# Antibody substitutions against a Bacteroidales pyrophosphokinase

The target was 2-amino-4-hydroxy-6-hydroxymethyldihydropteridine pyrophosphokinase from Bacteroidales.

Target sequence: MVYYINIGSNLGNRLMNLTRAVSAIEKKFGWFELSHHIESEPWGFDSKNRFLNVGMAFISEMQPMEVLAALQEIEASINTEKHRNPDGSYKDRVLDIDIMDVEGIIMDTPELTIPHPHLNDRPFFLEPYNELKNLINNNSL

Starting antibody Fv, numbered sequentially along each chain: VH: QVQLVQSGAEVKKPGSSVKVSCKASGGSFSDYLMHWVRQAPGQGLEWIGRIKPKYGSTNYNQKFKGRATITADKSTSTAYMELSSLRSEDTAVYYCARDLNALLLGLGYWGQGTLVTVSS VL: QIQLTQSPSSLSASVGDRVTITCSASSSVFFMYWYQQKPGKAPKAWIYYTNTLASGVPSRFSGSGSGTDYTLTISSLQPEDFATYYCQQDTGGIYTFGGGTKVEIK

Structure prediction before any mutation:
């Protein structure tokens, strides 16, 4: 099954945070493809920090709930590296990882909705997702 | 410090094939995309394709699909580009290039180029 | 594949002039990349992500644009800026280059 995920960061060295997440996901799942990253305003979130988002695709035969748990562990491990404002105070979460879609899967549970309920109304999800879909099709040729 | 060193110039007849090599040193080979770009005399740059050496996955410019084959040997940190059914218009300098990093920051490292001349 | 059209194909300007090179994409792209190439040498990465200068690139260079229309600007042309400049995009994992702009010093 092809998994399509979104990795977002709005705190600290955002590009480094994305790179760390990609590396951890590669270590767990192997082969991957990336979209271009995109910078956007906060969505559904009261923050002045701009987000940097990247789409990532990988293949796994693990069940969607097992993949979600693995992604949450990676998210948690990166978020335990505390990030501080220049004045020493703690900031919001460094990293968010969301499942956007899983090839051939439709789920609607309290824990996981596939496709993501905001896939089509968040440009920072939809644009990377569409790029990944095209890239996967080009690779298979 | 990343360095890409390519094989020497070649002279080929029409209808034959050429295989150009690109040896990487000074950094991880398998973690970054390796690209091939060519430039005909007096002309612009033309992307041929790329490989992710760790997985062997490739993408090609549609123009070269079926004629170009990009491969990598992780044990020697070497990428290859083979172009078959050569024509005179394939006369060009062939470059390998590597992404600056995994997040698509552009082609930050370039080989010295390999002149391939196709003439009868 | 997304086609990139650079304009002008060549230009001649004096030291100290402001120079602007344009790159138009046949459809929207996320970022534009720019390369400098001098005769007989491999290209060098010059600008990434539309407006981020590569290491060692002088601050007289800048990049801007979005969607389909992008520019590279040299605020005060210097003799060492004689080169050909190429734009590049990589949307969907398929790379294309512009035709190049040759900058000559009068």
């Amino acid at each position: 099954m092809v998994y399509y995920i979104n990795i977002g960061s709005n705190l600290g060295n955002r590009l480094m945070n994305l790179t760390r997440a990609v590396s951890a996901i590669e270590k767990k799942f192997g082969w991957f493809e990336l979209s271009h990253h995109i910078e956007s305003e906060p969505w559904g979130f009261d923050s002045k920090n701009r987000f940097l988002n990247v789409g990532m695709a990988f293949i796994s035969e693990m069940q969607p709930m097992e993949v979600l748990a693995a992604l949450q562990e990676i998210e948690a491990s990166i978020n335990t590296e505390k990030h501080r404002n220049p004045d020493g105070s703690y900031k919001d979460r460094v990293l968010d990882i969301d499942i956007m879609d899983v090839e051939g899967i439709i789920m609607d549970t309290p824990e996981l909705t596939i496709p993501h309920p905001h896939l089509n109304d968040r440009p920072f999800f939809l644009e990377p997702y569409n790029e990944l879909k095209n890239l996967i099709n080009n690779n298979s040729l | 410090q990343v360095q890409l060193v390519q094989s020497g110039a070649e002279v080929k007849k029409p209808g034959s094939s050429v295989k150009v090599s690109c040896k990487a040193s000074g950094g991880s080979f398998s973690d970054y995309l390796m690209h091939w770009v060519r430039q005909a005399p007096g002309q612009g740059l033309e992307w041929i394709g790329r490989i992710k050496p760790k997985y062997g996955s490739t993408n090609y410019n549609q123009k070269f699909k079926g004629r170009a084959t990009i491969t990598a040997d992780k044990s020697t940190s070497t990428a290859y580009m083979e172009l078959s059914s050569l024509r005179s218009e394939d006369t060009a300098v062939y470059y390998c290039a590597r992404d600056l990093n995994a997040l698509l920051l552009g082609l930050g490292y370039w080989g010295q180029g390999t002149l391939v001349t196709v003439s009868s | 594949q997304i086609q990139l059209t650079q304009s002008p194909s060549s230009l001649s300007a004096s030291v100290g002039d402001r120079v602007t090179i344009t790159c138009s994409a046949s459809s929207s792209v996320f970022f534009m990349y720019w390369y400098q190439q001098k005769p007989g040498k491999a290209p060098k990465a010059w600008i990434y992500y539309t407006n981020t200068l590569a290491s060692g690139v002088p601050s007289r260079f800048s990049g801007s644009g979005s969607g389909t229309d992008y520019t590279l600007t040299i605020s005060s042309l210097q003799p060492e800026d004689f080169a050909t400049y190429y734009c590049q995009q990589d949307t969907g994992g398929i790379y294309t280059f512009g035709g190049g702009t040759k900058v000559e010093i009068k």

The binding verdicts rest on computed assessments of predicted structures, and nothing was measured.

Round 1. Heavy-chain p.Lys54Ile/p.Thr58Leu, both in CDR-H2, came out behind the starting design in the prediction. Lys54 had formed a salt bridge with target Glu26, while Thr58 only grazed target Asn139. The variant could not be placed reliably, plausibly because isoleucine cannot pair with a charge, though neither substitution was tested alone.

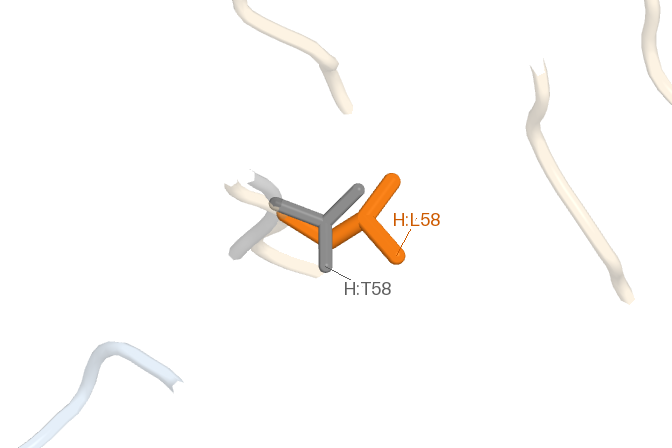
Heavy-chain p.Thr58Leu, with the old side chain gray and the new orange; target residues, blue in other close-ups, are too distant to appear. Throughout, dashed lines are the polar contacts of just the one model drawn; some don't hold up in repeat predictions, and the text doesn't count them.

Round 2. With heavy-chain p.Lys52Trp/p.Tyr55Ile, computed binding went down sharply. Lys52 had merely brushed target Phe32, but Tyr55 had rested against target Glu26, Gly30 and Trp31, hydrogen-bonding to Glu26 and the Gly30 backbone. No dependable pose emerged. Losing the tyrosine was a likely cause, although the bulky tryptophan may have contributed.

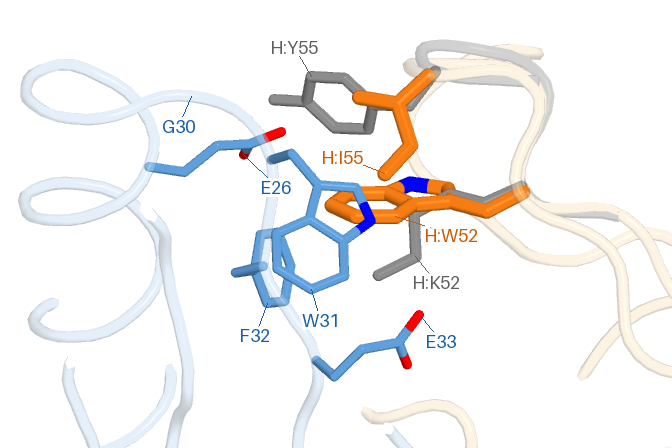
Heavy-chain p.Lys52Trp/p.Tyr55Ile overlaid on the earlier pose, with target Glu26 and Gly30 through Glu33.

Round 3. Heavy-chain p.Tyr55Asp underperformed badly in silico. Aspartate removed the aromatic ring and would have brought a negative charge toward target Glu26. The model found no convincing placement, and the starting sequence remained the working design.

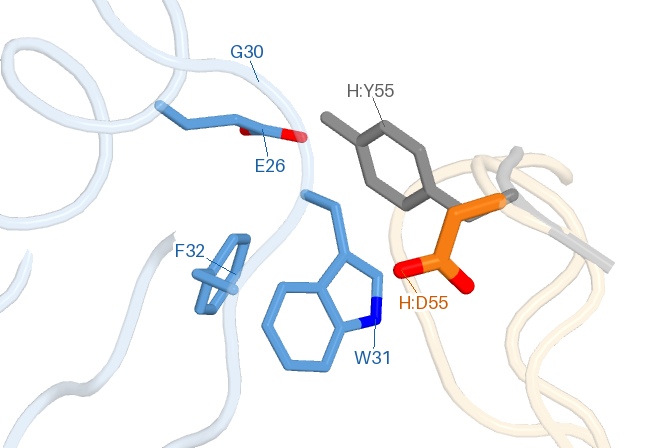
Heavy-chain p.Tyr55Asp overlaid on the earlier pose, with target Glu26, Gly30, Trp31 and Phe32.

Round 4. Heavy-chain p.Lys52Arg/light-chain p.Asp90Asn was expected to enhance affinity, and both substitutions entered the working design. Arg52, with its broad charged tip, lay against target Phe32 and formed a salt bridge with target Glu33. In CDR-L3, Asn90 kept aspartate's hydrogen bond and packing with target His36. The new contacts pointed toward arginine, but the two effects were not separated.

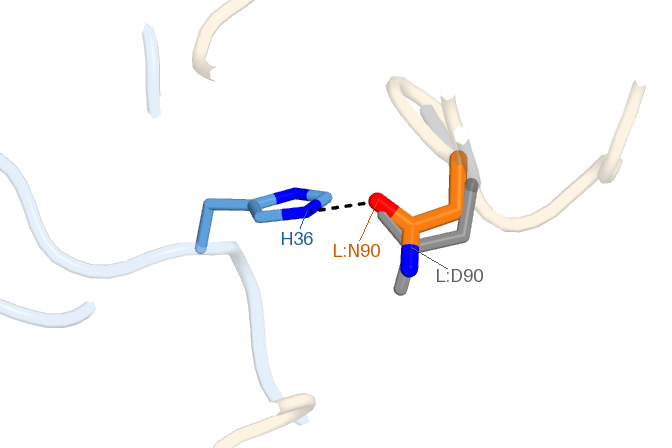
Light-chain p.Asp90Asn beside target His36.

Round 5. The predicted effect of heavy-chain p.Ser57Val/light-chain p.Tyr33Pro was strongly negative. Ser57 in CDR-H2 had lightly touched target Trp31, Glu33 and the target's C-terminal tail, and Tyr33 in CDR-L1 had skimmed target His36. Such faint contacts did not explain the loss of a reliable pose. Proline may have distorted its loop, or branched valine may have fitted poorly.

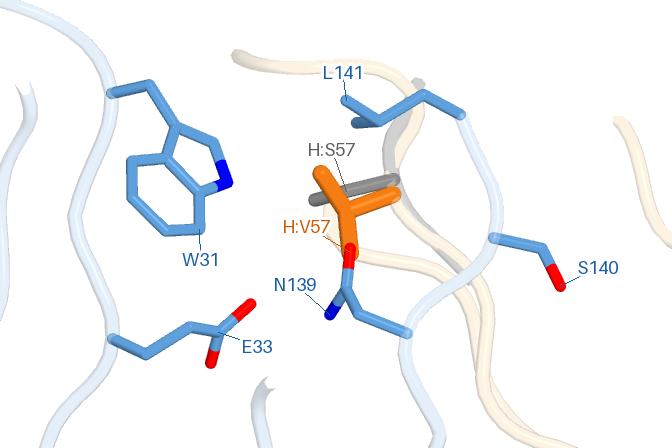
Heavy-chain p.Ser57Val overlaid on the earlier pose, with target Trp31, Glu33 and Asn139 through Leu141.

Round 6. Heavy-chain p.Ala102Ile, in CDR-H3, outperformed the working design in silico and was kept. Alanine had scarcely reached target Leu34, whereas isoleucine packed against target Phe32. The added hydrophobic contact apparently outweighed the loss of hydrogen bonds from heavy-chain Asn59 to target Asn138 and Asn139.

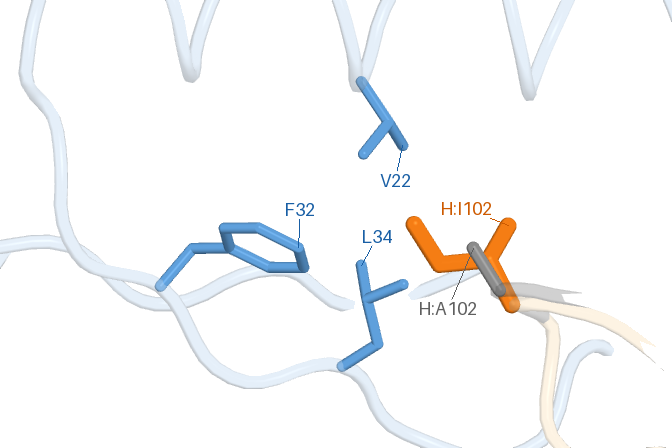
Heavy-chain p.Ala102Ile with target Val22, Phe32 and Leu34.

Round 7. Heavy-chain p.Ile102Trp left computed binding about level, so isoleucine stayed. Tryptophan retained contact with target Phe32 and also reached target Val22 and Ser23, but light-chain Tyr49 lost its hydrogen bond to target His37. The site seemed to tolerate extra bulk without rewarding it.

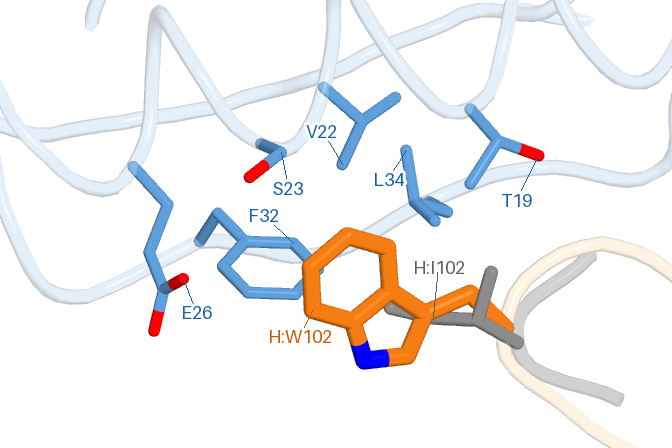
Heavy-chain p.Ile102Trp with target residues including Val22, Ser23 and Phe32.

Round 8. Heavy-chain p.Ser57Tyr was expected to reduce affinity and was dropped. The ring turned serine's light touch on target Trp31 into real packing, but neighbouring heavy-chain Thr58 lost its backbone hydrogen bond with target Ser140. Accommodating the ring may have nudged the loop away from the target's tail.

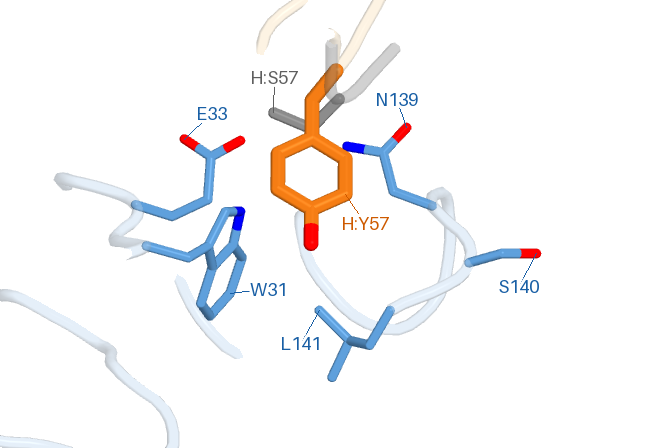
Heavy-chain p.Ser57Tyr with target Trp31, Glu33 and Asn139 through Leu141.

Round 9. Heavy-chain p.Thr58Ala/light-chain p.Tyr49Gln came out far behind in the prediction. Ala58 lacked threonine's hydrogen bonds to the backbone of target Ser140. In CDR-L2, Gln49 still hydrogen-bonded to target His37 but gave up tyrosine's packing against target His36 and His37. Either loss could have mattered.

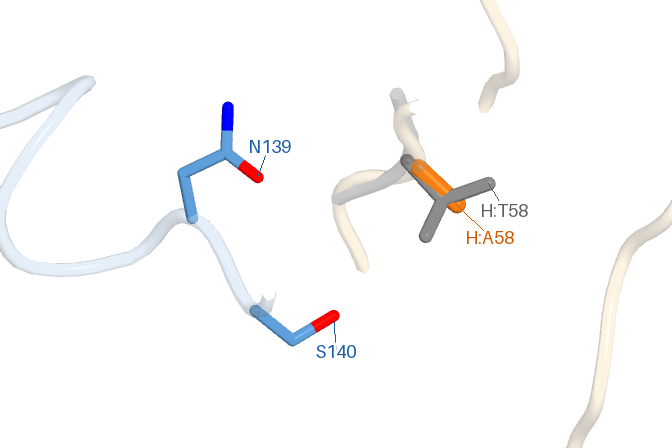
Heavy-chain p.Thr58Ala with target Asn139 and Ser140.

Round 10. With heavy-chain p.Asn101Thr, computed binding went up, and the substitution was carried forward. Neither residue at this CDR-H3 position touched the target consistently. Elsewhere, light-chain Phe30 gained packing with target His36, while light-chain Tyr49 lost its hydrogen bond to target His37. The contacts left the gain unexplained, though an effect on loop shape was possible.

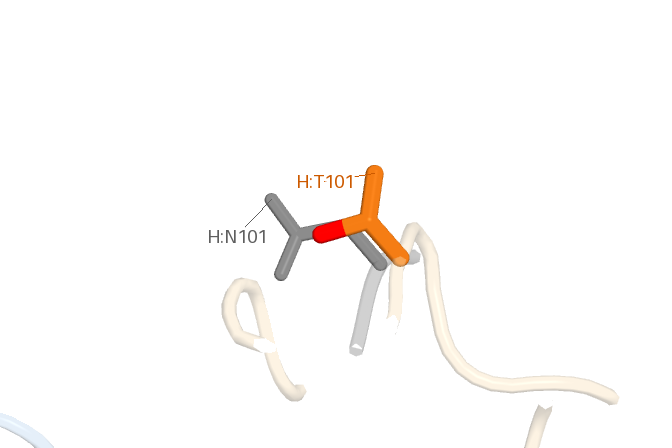
Heavy-chain p.Asn101Thr, with no target residue near enough to draw.

Round 11. Heavy-chain p.Arg50Lys/light-chain p.Tyr33Thr underperformed by a wide margin in silico. Although still positive, Lys50 in CDR-H2 did not preserve arginine's salt bridge with target Glu33. Tyr33 had by now been hydrogen-bonding to target His36, and Thr33 made no lasting contact. Both replacements were shorter, suggesting that reach mattered at one or both sites.

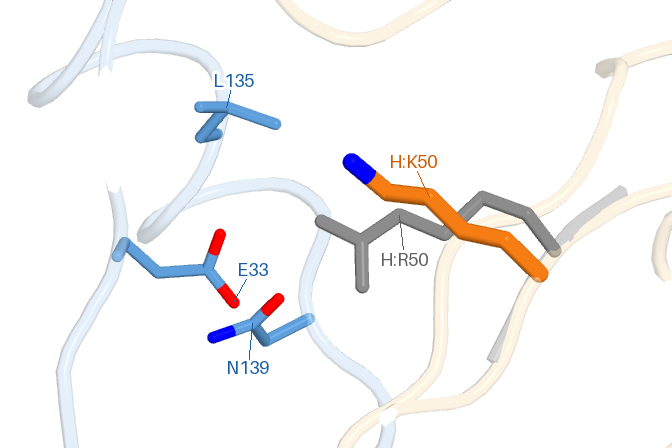
Heavy-chain p.Arg50Lys with target Glu33, Leu135 and Asn139.

Round 12. For heavy-chain p.Ser57Arg, the predicted effect was heavily negative. Where serine had made only glancing contacts, arginine packed against target Trp31, Glu33 and Leu141 and formed a salt bridge with that glutamate. However, the backbone bond between heavy-chain Thr58 and target Ser140 disappeared, as it had with tyrosine, and the CDR-H3 leucines lost some packing. Bulk here seemed to cost more than it gained.

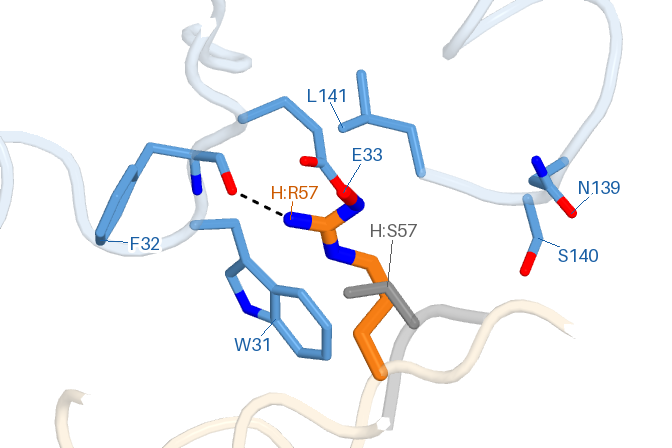
Heavy-chain p.Ser57Arg with target Trp31 through Glu33 and Asn139 through Leu141.

Round 13. Heavy-chain p.Ile102Ala/light-chain p.Phe30Tyr came out ahead in the prediction and became the working design. In CDR-L1, Tyr30 kept packing against target Ile38 and Glu127 and added a hydrogen bond to Glu127, while letting go of target His36 and Glu131. The restored Ala102 gave up target Phe32. The pose shifted, and heavy-chain Ser57 gained a hydrogen bond to target Glu33. The new hydroxyl may have favored this arrangement, but its share of the gain was not isolated.

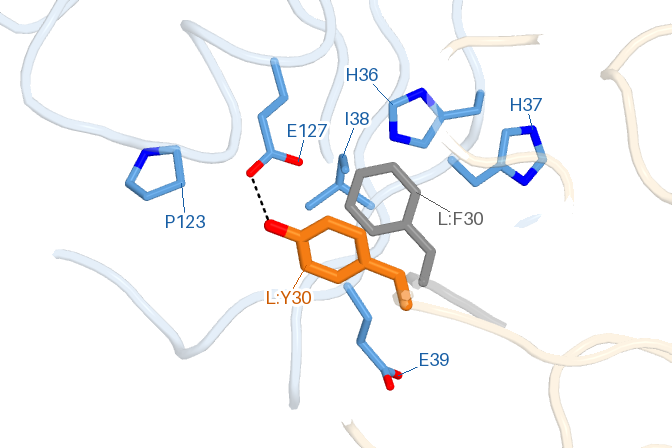
Light-chain p.Phe30Tyr, with the old binder overlaid on the new pose, near target His36, Ile38 and Glu127.

Round 14. Light-chain p.Tyr30Met was expected to reduce affinity greatly. Lacking both ring and hydroxyl, methionine left target Ile38 and Glu127 for target Leu132 and Leu135. The pose moved again, and heavy-chain Arg52 and Ser57 lost contacts with target Glu33, suggesting that tyrosine had helped orient the whole antibody.

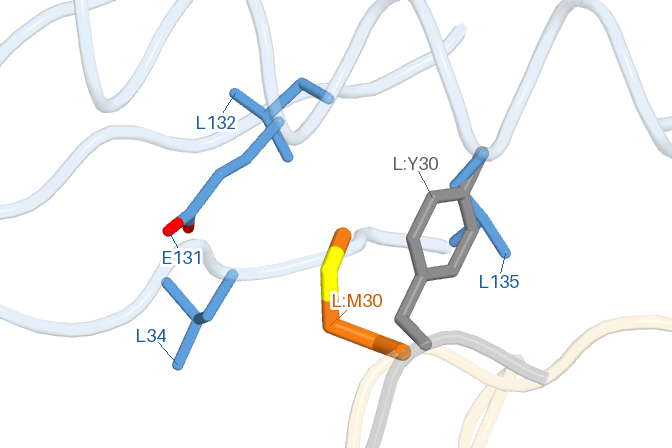
Light-chain p.Tyr30Met, with the old binder overlaid on the new pose, near target Leu34, Glu131, Leu132 and Leu135.

Round 15. After light-chain p.Phe31Tyr, computed binding went down steeply. Phe31 had nestled among target His37, Ile38, Glu39 and Leu52. Tyrosine instead lay against target His36 and hydrogen-bonded to the backbone of target His37. Its hydroxyl probably suited the original, partly hydrophobic site poorly and displaced the ring.

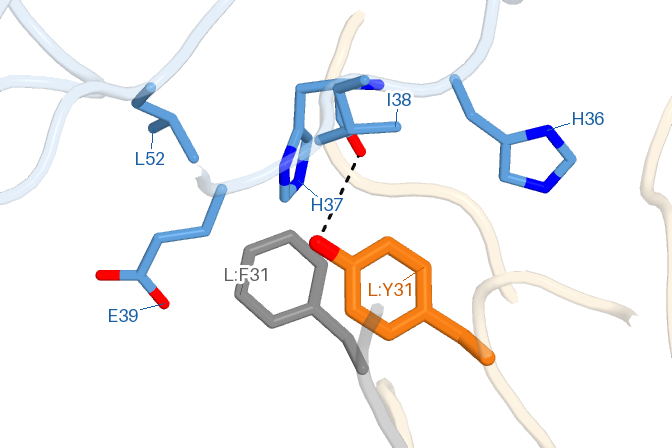
Light-chain p.Phe31Tyr with target His36 through Glu39 and Leu52.

Round 16. Heavy-chain p.Tyr55Lys finished far behind in the prediction. Tyrosine had been hydrogen-bonding and packing across the patch formed by target Glu26, Gly30, Trp31 and Phe32, and lysine yielded no trustworthy pose. A charge complementary to that glutamate was apparently no substitute for the ring and hydroxyl.

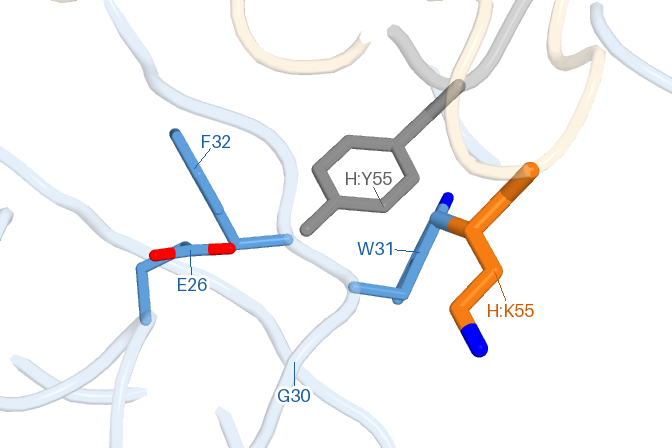
Heavy-chain p.Tyr55Lys with target Glu26, Gly30, Trp31 and Phe32.

The best design overall came from round 13. It had a confidently modelled interface and far outperformed the start in silico, differing from it by heavy-chain p.Lys52Arg/p.Asn101Thr and light-chain p.Phe30Tyr/p.Asp90Asn.

Final sequence: VH: QVQLVQSGAEVKKPGSSVKVSCKASGGSFSDYLMHWVRQAPGQGLEWIGRIRPKYGSTNYNQKFKGRATITADKSTSTAYMELSSLRSEDTAVYYCARDLTALLLGLGYWGQGTLVTVSS VL: QIQLTQSPSSLSASVGDRVTITCSASSSVYFMYWYQQKPGKAPKAWIYYTNTLASGVPSRFSGSGSGTDYTLTISSLQPEDFATYYCQQNTGGIYTFGGGTKVEIK

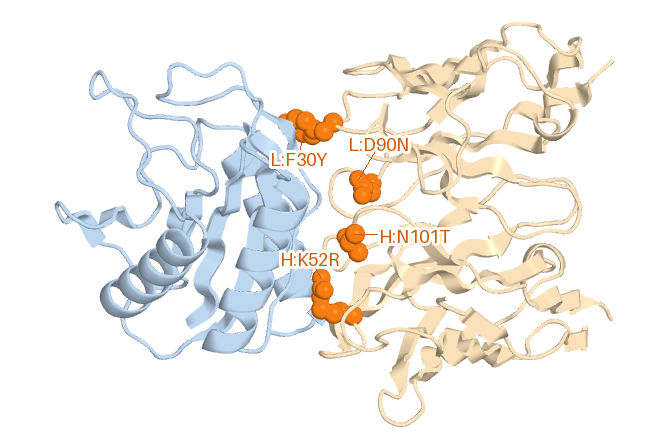
The final complex, with the target pale blue, the binder pale orange and side chains that differ from the start as orange spheres.

In the heavy chain, the predictions favored positive side chains facing the target's glutamates: Arg50 and Arg52 at target Glu33, and Lys54 at target Glu26. They also favored tyrosine at 55, a small serine at 57 and threonine at 101. Leucines 103 to 105 supplied hydrophobic packing around target Leu15, Leu18, Val22 and Leu34, while heavy-chain position 102 accepted hydrophobic residues of several sizes.

In the light chain, the predictions favored closely matched aromatics: Tyr30 hydrogen-bonding to target Glu127, Phe31 against target Ile38 and Leu52, and Tyr49 against target His37. They argued against replacing heavy-chain Tyr55, enlarging heavy-chain Ser57, removing the ring at light-chain 30 or adding a hydroxyl at light-chain 31, even where the replacement made new contacts of its own.